# Fitting a minibinder to the UPF0301 protein KDL01_25515

The surface that this minibinder covers on KDL01_25515, a UPF0301 protein from Actinomycetota, runs from a group of strands across exposed loops to a helix. It is rich in leucine and proline, with acidic side chains scattered among them.

Target sequence: MSDTELTGRLLVATPLLVDPNFDRTVVLVLDHDTDGTLGVVINRPTTVPVHEVLPAWSELAGPMPMVFQGGPVALDSALGLAELRALPRQGEDPDPLGWRRVHGDLGLVDLDLPPELLAAEISAFRVYAGYAGWSAGQLERELGQGAWYVVDAAPADAFTLSPEHSWRAVLRRQRGGLALLSTFPDDPELN

The binder has 65 residues, arranged as an N-terminal loop followed by three helices.

Starting sequence: SGRREDPFGFKSYEDRLERGERYYRWLVKRDPELLRRFGEILKGRSERFARDIYEIIMKVLEDAQ

Predicted complex (target, then binder):
């Protein structure tokens, strides 16, 4: 049985997870149910500029306008994430056209929409190639094996301007033992 | 199978139009000038989605007068 409480939270790879696809990654959970889990790695930029793959969207990509690698599945597919602009909104207010809520003000972008129709409604946007997927029960087993820590996301996490620091930064925000992990050396052989 | 609607895509074409209309009927009450600008952006475009959304916007603006 999936736990919908995971949607919108972060999976932070523990030091025991050495799979090159996920080593030192931070994964934002986009959907979690009985059929499995879908997420996007948020801290792995590529060298590919957004303007080369989605030129109409490139002006919205902000100061780090490259595609991020969202995971090993469907690397030839693009996903857009956007944060709604902080405006007074009622809980029943409808979502803007071309934006589907994941959690809070974070949502998926319909990249077929003319970007001009969404630009006034959003405050941040990022393009990811590929995604991460877990089959039914798989994430729960990996959690039980200690592969991931589950932490709360801040809205800015998916749009970080310092992706090389994300792993430590999200752990540092947590209380107690998780914050202590943020001091873990990147390469224990260096000392 | 119990498979969910594609979580990375948007639902059917008709659902996208219905969601769009609901949003624009809300928007016209809050910021009618923004809705008029969306109409100007789409005016004259030949893509099916753009034309259908344009028609919805014009209907919403007319109904709100």
């Amino acid at each position: 049985m999936s736990d919908t409480e995971l949607t919108g939270r972060l999976l932070v790879a523990t030091p025991l997870l050495v799979d090159p696809n996920f080593d030192r990654t931070v994964v934002l959970v986009l959907d979690h149910d009985t059929d499995g889990t879908l997420g996007v790695v948020i801290n792995r930029p590529t060298t590919v500029p957004v303007h080369e793959v989605l030129p109409a969207w490139s002006e919205l990509a902000g100061p780090m306008p490259m595609v991020f690698q969202g995971g090993p599945v469907a690397l030839d597919s693009a996903l857009g994430l956007a944060e709604l602009r902080a405006l007074p909104r009622q809980g029943e207010d409808p979502d803007p056209l071309g934006w589907r809520r994941v959690h809070g003000d974070l949502g998926l972008v319909d990249l077929d929409l003319p970007p001009e129709l969404l630009a006034a409604e959003i405050s941040a946007f990022r393009v990811y190639a590929g995604y991460a997927g877990w089959s039914a029960g798989q994430l729960e087993r990996e959690l039980g094996q200690g592969a991931w820590y589950v932490v709360d996301a801040a809205p800015a996490d998916a749009f970080t301007l310092s992706p090389e620091h994300s792993w430590r930064a999200v752990l540092r925000r947590q209380r107690g033992g998780l914050a202590l992990l943020s001091t873990f050396p990147d390469d224990p052989e260096l000392n | 199978s119990g498979r969910r609607e594609d979580p990375f895509g948007f639902k059917s074409y008709e659902d996208r139009l219905e969601r769009g209309e609901r949003y624009y009927r809300w928007l016209v009450k809050r910021d009618p000038e923004l809705l008029r600008r969306f109409g100007e952006i789409l005016k004259g475009r030949s893509e099916r989605f753009a034309r259908d959304i344009y028609e919805i916007i014009m209907k919403v603006l007319e109904d709100a007068q």

Every structure and binding outcome described here comes from prediction, and none from measurement.

Initially, the binder's loop lays Pro7, Phe8 and Phe10 across the target's strands. Helix 1 meets the target loop from Asp93 to Leu97, while helix 2 covers target Pro114, Glu116 and Leu117. Each mutant is compared with the parent, the best design up to that point, and its substitutions are kept only if it improves on that parent.

## The N-terminal loop and the helical face

G2I leaves predicted affinity essentially unchanged. Binder Gly2, near the tip of the loop, only grazes target Asp35, and isoleucine finds no lasting partner. A hydrophobic side chain generally contributes little unless it has somewhere to be buried.

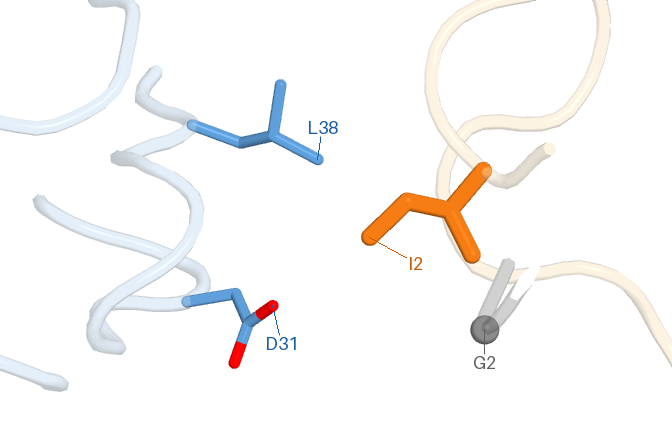
G2I near target Asp31 and Leu38, with the old residue overlaid in gray, the new one in orange and the target's residues in blue. Dashes in these pictures mark polar contacts in a single prediction; the text goes by what most predictions agree on, which may be fewer bonds.

The mutant P7L/R45I/F49N is predicted to be damaging. In the parent, Pro7 rests on target Leu38 and hydrogen-bonds through its backbone to target Arg100, Phe49 in helix 3 covers target Leu113, and loop residue Arg45 is peripheral. The mutant cannot be placed reliably on the target, and the loss cannot be assigned to one substitution.

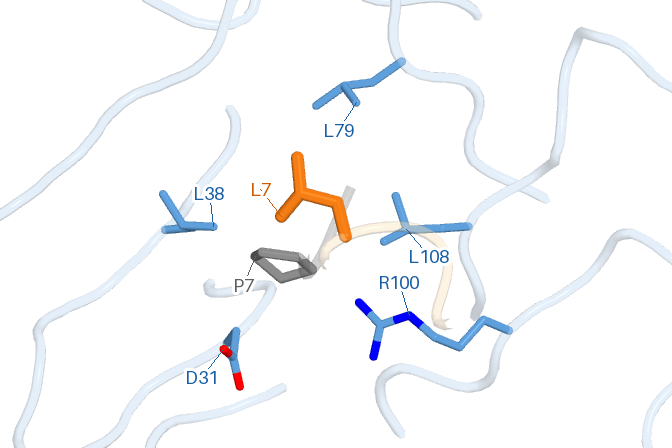
P7L with target Leu38, Leu79, Arg100 and Leu108.

With Y24R, predicted affinity decreases sharply. Tyr24 in binder helix 1 lies against target Leu97, whereas the arginine mutant has no dependable binding mode. A flexible, charged side chain is probably a poor replacement for a ring beside this leucine.

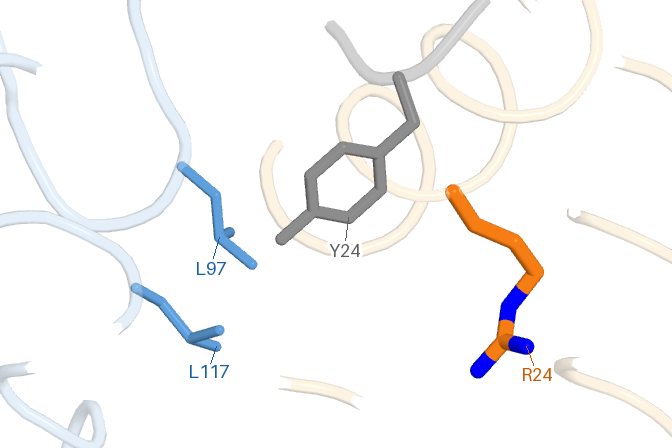
Y24R, overlaid on the parent complex, with target Leu97 and Leu117.

Y23V/L42I/I53V is predicted to destabilize the complex severely. The parent's Tyr23 lies along target Pro94, Asp95 and Pro96 and hydrogen-bonds to target Glu121. Its Leu42 touches target Pro114 and Leu117, and its Ile53 touches target Leu97. Contacts from all three helices are thus altered together, and no convincing complex emerges.

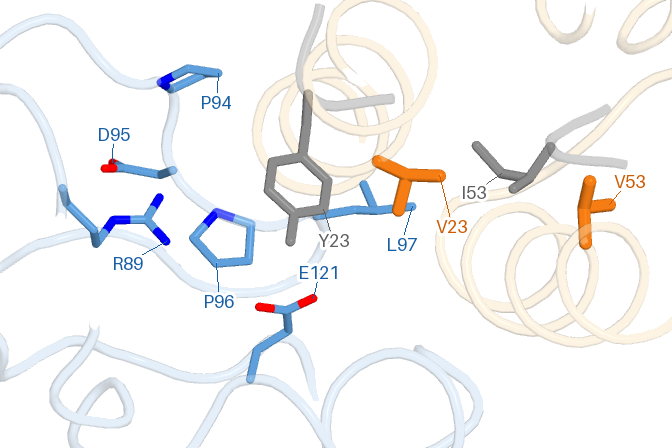
Y23V and I53V, overlaid on the parent complex, with target Pro94 to Leu97 and Glu121.

G2N is predicted to be tolerated, without benefit. The glancing contact with target Asp35 disappears, and asparagine makes no persistent one in its place. Since polar and nonpolar replacements behave alike, binder position 2 appears to lie outside the working interface.

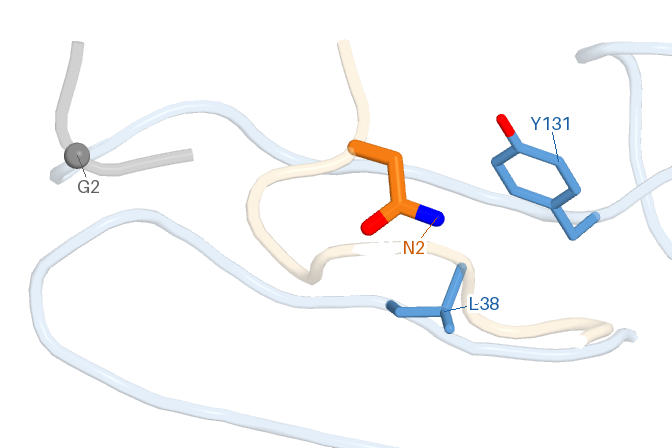
G2N with target Leu38 and Tyr131.

Predicted affinity is much lower for R4N/F8L/G20L. In the parent, Arg4 forms salt bridges with target Asp31 and Asp33, Phe8 occupies a hydrophobic patch of target Leu30, Leu38, Leu79, Leu108 and Tyr131, and Gly20 in helix 1 brushes target Leu97. Removing the ring is one plausible cause, but the mutant's placement is too uncertain to show what fails.

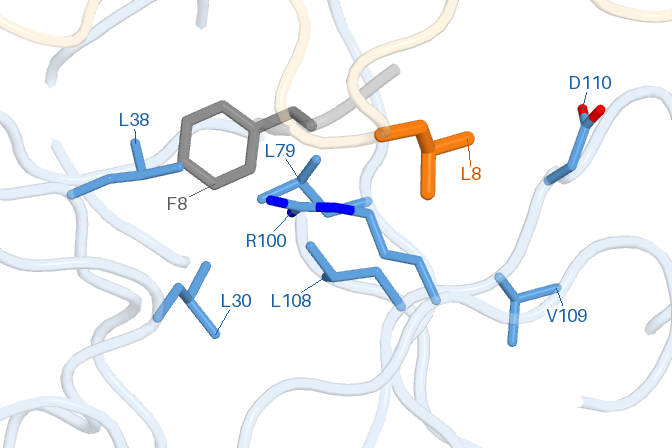
F8L among target Leu30, Leu38, Leu79 and Leu108.

R4L/F10V/L34E has about the same predicted affinity as the parent. Binder Leu4 trades the salt bridges for contact with target Leu38 and a backbone hydrogen bond to target Tyr131. Binder Arg3 takes over the two aspartates, which may compensate. Binder Val10 loses the ring's contacts with target Gly98 to Arg100 and Leu108 to Asp110, and the formerly marginal position 34 in helix 2 now puts a negative charge near target Glu121. The contacts do not explain why these changes cost so little.

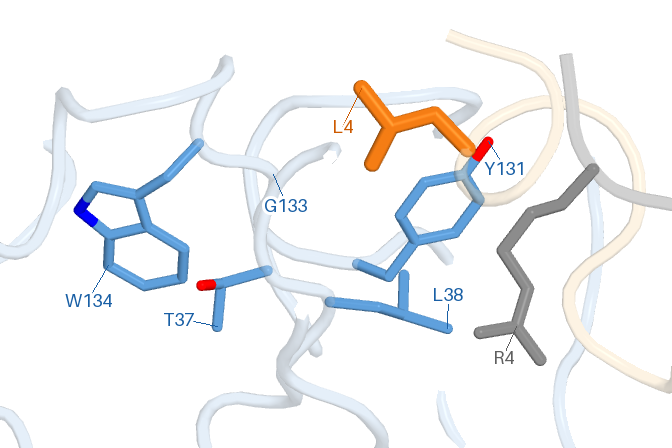
R4L with target Leu38, Tyr131 and Trp134.

## Helix 1 and the target loop around Leu97

Y24F increases predicted affinity and becomes the parent. Binder Phe24 meets target Leu97 as tyrosine did, while the N-terminal loop adjusts its contacts. Taken with Y24R, this suggests a nonpolar site, where the ring is useful and a hydroxyl or charge is costly to remove from water.

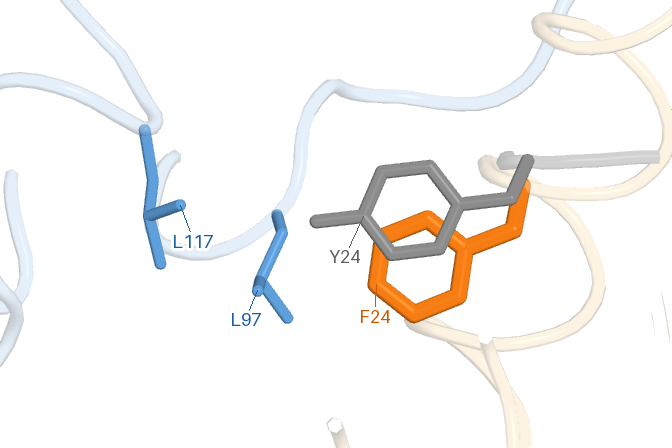
Y24F beside target Leu97 and Leu117.

On its own, Y23V is predicted to be highly damaging. The parent's Tyr23 spans target Pro94, Pro96 and Leu97 and hydrogen-bonds to target Glu121; with valine, no well-defined complex is obtained. Aromatic rings stack well against proline, and valine presumably lacks the reach. This substitution could alone account for the earlier Y23V/L42I/I53V result, although that does not show the other two to be harmless.

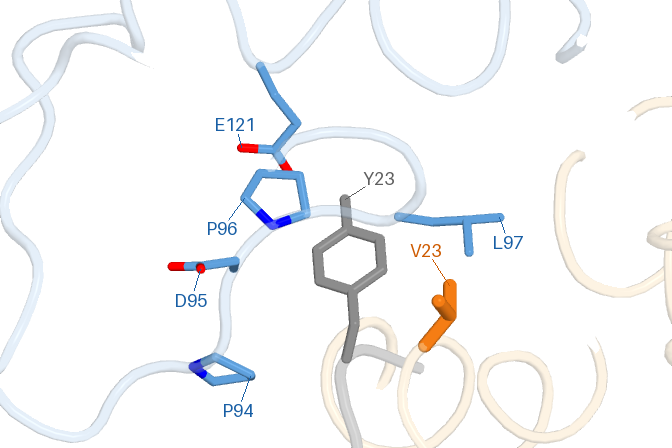
Y23V, overlaid on the parent complex, with target Pro94, Pro96, Leu97 and Glu121.

## The strand patch and its surroundings

E5Y/G20V/F49I is predicted to stabilize the complex greatly, and all three substitutions are carried forward. Binder Glu5 has no regular partner, but Tyr5 fills the patch of target Leu30, Leu38, Leu79, Leu108 and Tyr131 and hydrogen-bonds to target Asp31. Binder Val20 presses against target Leu97, which glycine hardly reaches, while Ile49 has less contact with target Leu113 than phenylalanine does.

The binder also shifts, leaving its Phe8 on the surface first held by its Phe10. The added nonpolar packing probably underlies the gain, but the individual contributions are not separated.

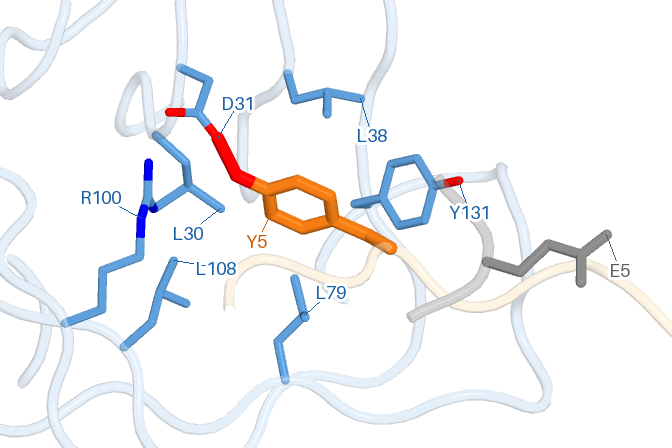
E5Y among target Leu30, Asp31, Leu38, Leu79, Leu108 and Tyr131.

V20I makes no appreciable difference to predicted affinity, so valine stays. Both branched side chains reach from helix 1 to target Leu97, and the extra carbon finds no additional partner.

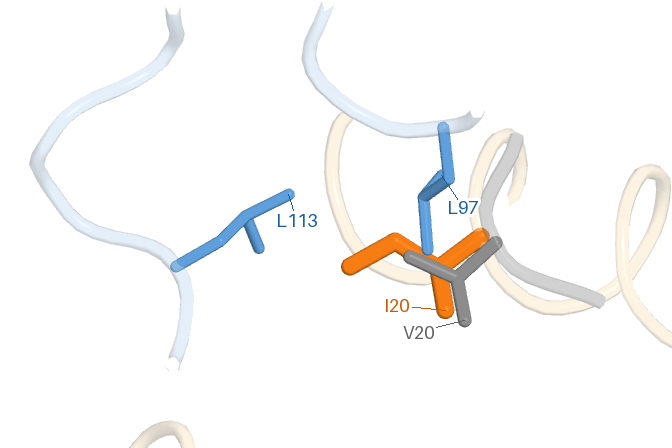
V20I with target Leu97 and Leu113.

For Y5Q/R16E/I49Y, predicted affinity is far lower. Binder Gln5 only skims the edge of the patch that tyrosine fills. In helix 1, reversing the charge of Arg16 removes salt bridges to target Asp110 and Asp112, and the binder shifts, pairing its Glu16 with target Arg100. Binder Tyr49 does contact target Leu113, but these new interactions apparently cannot repay the losses.

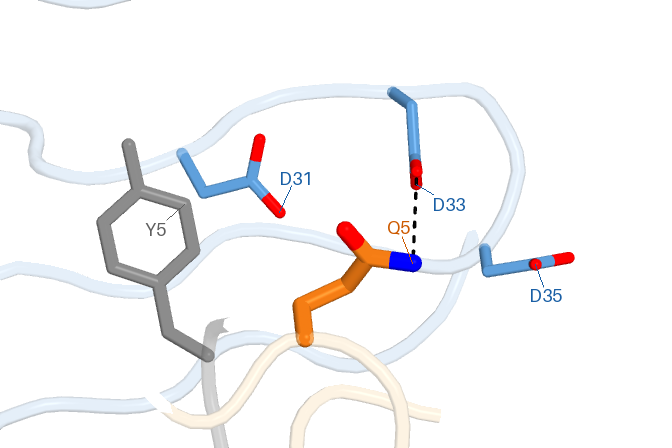
Y5Q near target Asp31, Asp33 and Asp35.

R4E/F8Y/R45E brings a large decrease in predicted affinity. Binder position 4 is marginal before and after, but Glu45 forfeits arginine's salt bridge to target Glu116. Binder Tyr8 gains a hydrogen bond to the backbone of target Val109 while leaving target Gly98, Trp99 and Arg100. Both the reduced packing and the added negative charge, facing an acidic target, may contribute.

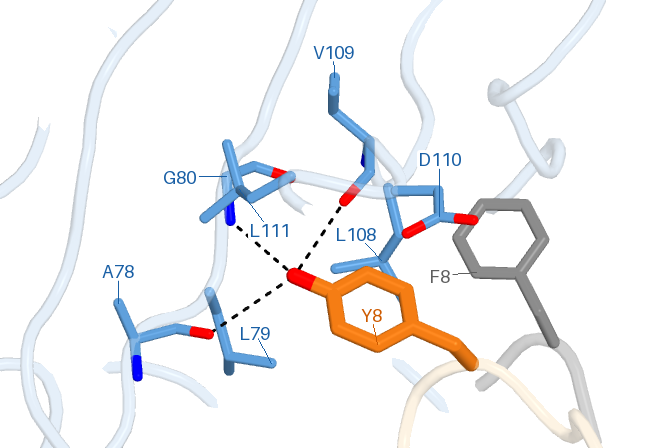
F8Y with target Leu79, Leu108, Val109 and Asp110.

Y5F is predicted to be neutral, and the parent keeps its tyrosine. Binder Phe5 loses the hydrogen bond to target Asp31 but still covers target Leu38, Leu79, Leu108 and Tyr131, and its backbone pairs with that of target Ala78. The ring therefore seems more important here than the hydroxyl.

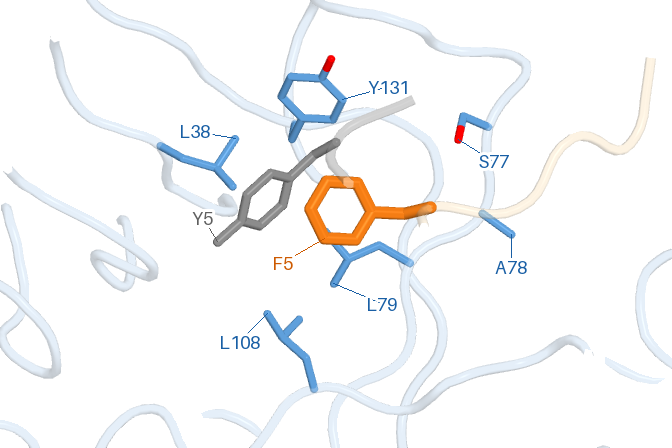
Y5F with target Leu38, Ala78, Leu79, Leu108 and Tyr131.

## Around target Gly98 and Pro114

R19Y is predicted to be advantageous and is retained. Arg19 in binder helix 1 scarcely reaches target Leu97, whereas tyrosine lies over Leu97 and Gly98 and hydrogen-bonds to the latter's backbone. Glycine leaves the main chain accessible, which probably suits a flat ring with a polar tip. Elsewhere, binder Arg3 gains backbone hydrogen bonds to target Asp76 and Ala78, and binder Tyr5 gives up part of its patch.

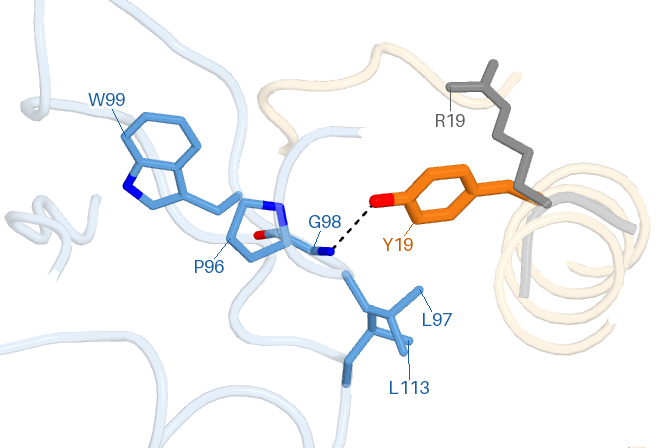
R19Y beside target Leu97, Gly98 and Trp99.

Predicted affinity decreases with Y5F/F8V/I49F. Binder Phe5 preserves the tyrosine's contacts, and Phe49 touches target Asp112 as well as Leu113. Binder Val8, however, keeps only a faint contact with target Arg100, where phenylalanine also covers target Gly98, Trp99 and Asp110. Since Y5F is neutral in the previous parent, F8V is the likeliest cause, though it is not tested alone.

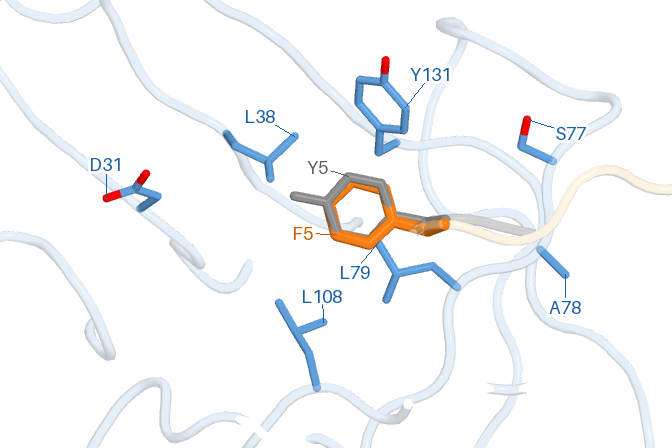
Y5F in the triple mutant, with target Leu38, Ala78 and Leu79.

A50S leaves predicted affinity much as it is and is not kept. Ala50 in binder helix 3 has no consistent contact with the target, and serine merely brushes target Pro114, apparently too lightly to matter.

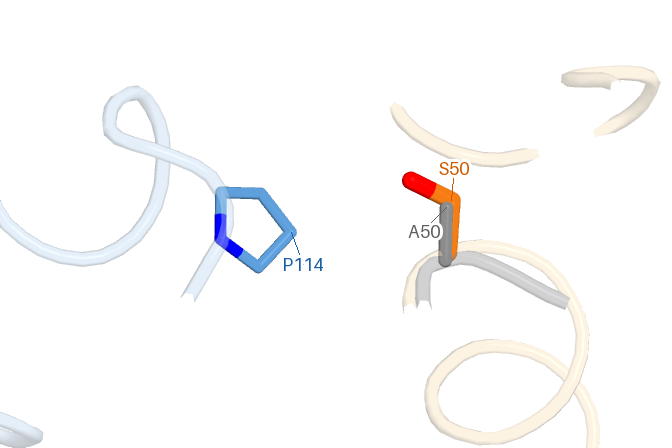
A50S near target Pro114.

## The interface as a whole

The best design carries E5Y/R19Y/G20V/Y24F/F49I. Its interface is modelled with confidence, and its predicted affinity is far higher than that of the starting design.

Final sequence: SGRRYDPFGFKSYEDRLEYVERYFRWLVKRDPELLRRFGEILKGRSERIARDIYEIIMKVLEDAQ

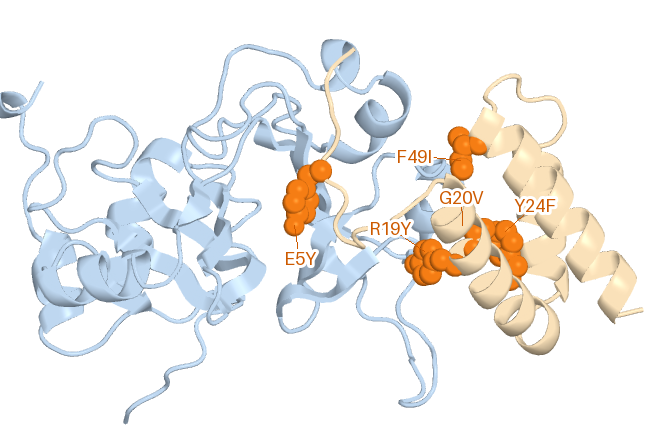
The final complex, with the target in pale blue, the binder in pale orange and side chains that differ from the start as orange spheres.

The predictions favor a binder that surrounds target Leu97 with rings and nonpolar side chains from helix 1. Single substitutions support Tyr19, Tyr23 and Phe24, while valine and isoleucine serve equally at position 20. In the binder's loop, the favored arrangement has tyrosine or phenylalanine at position 5 over target Leu38 and Leu79, with Pro7 and Phe8 beside target Arg100, although this evidence comes mostly from combined substitutions.

Around these anchors, the best design keeps hydrophobic residues at binder positions 38, 42, 49 and 53 against target Leu113, Pro114 and Leu117. Binder Arg16 pairs with target Asp110 and Asp112, and binder Arg45 with target Glu116. Binder positions 2 and 50 show little preference among the residues tried.

The predictions most clearly disfavor arginine at binder position 24 and shortening Tyr23 to valine. Less directly, they argue against removing the ring at position 5, replacing Phe8, or turning the arginines that face this acidic surface into glutamates.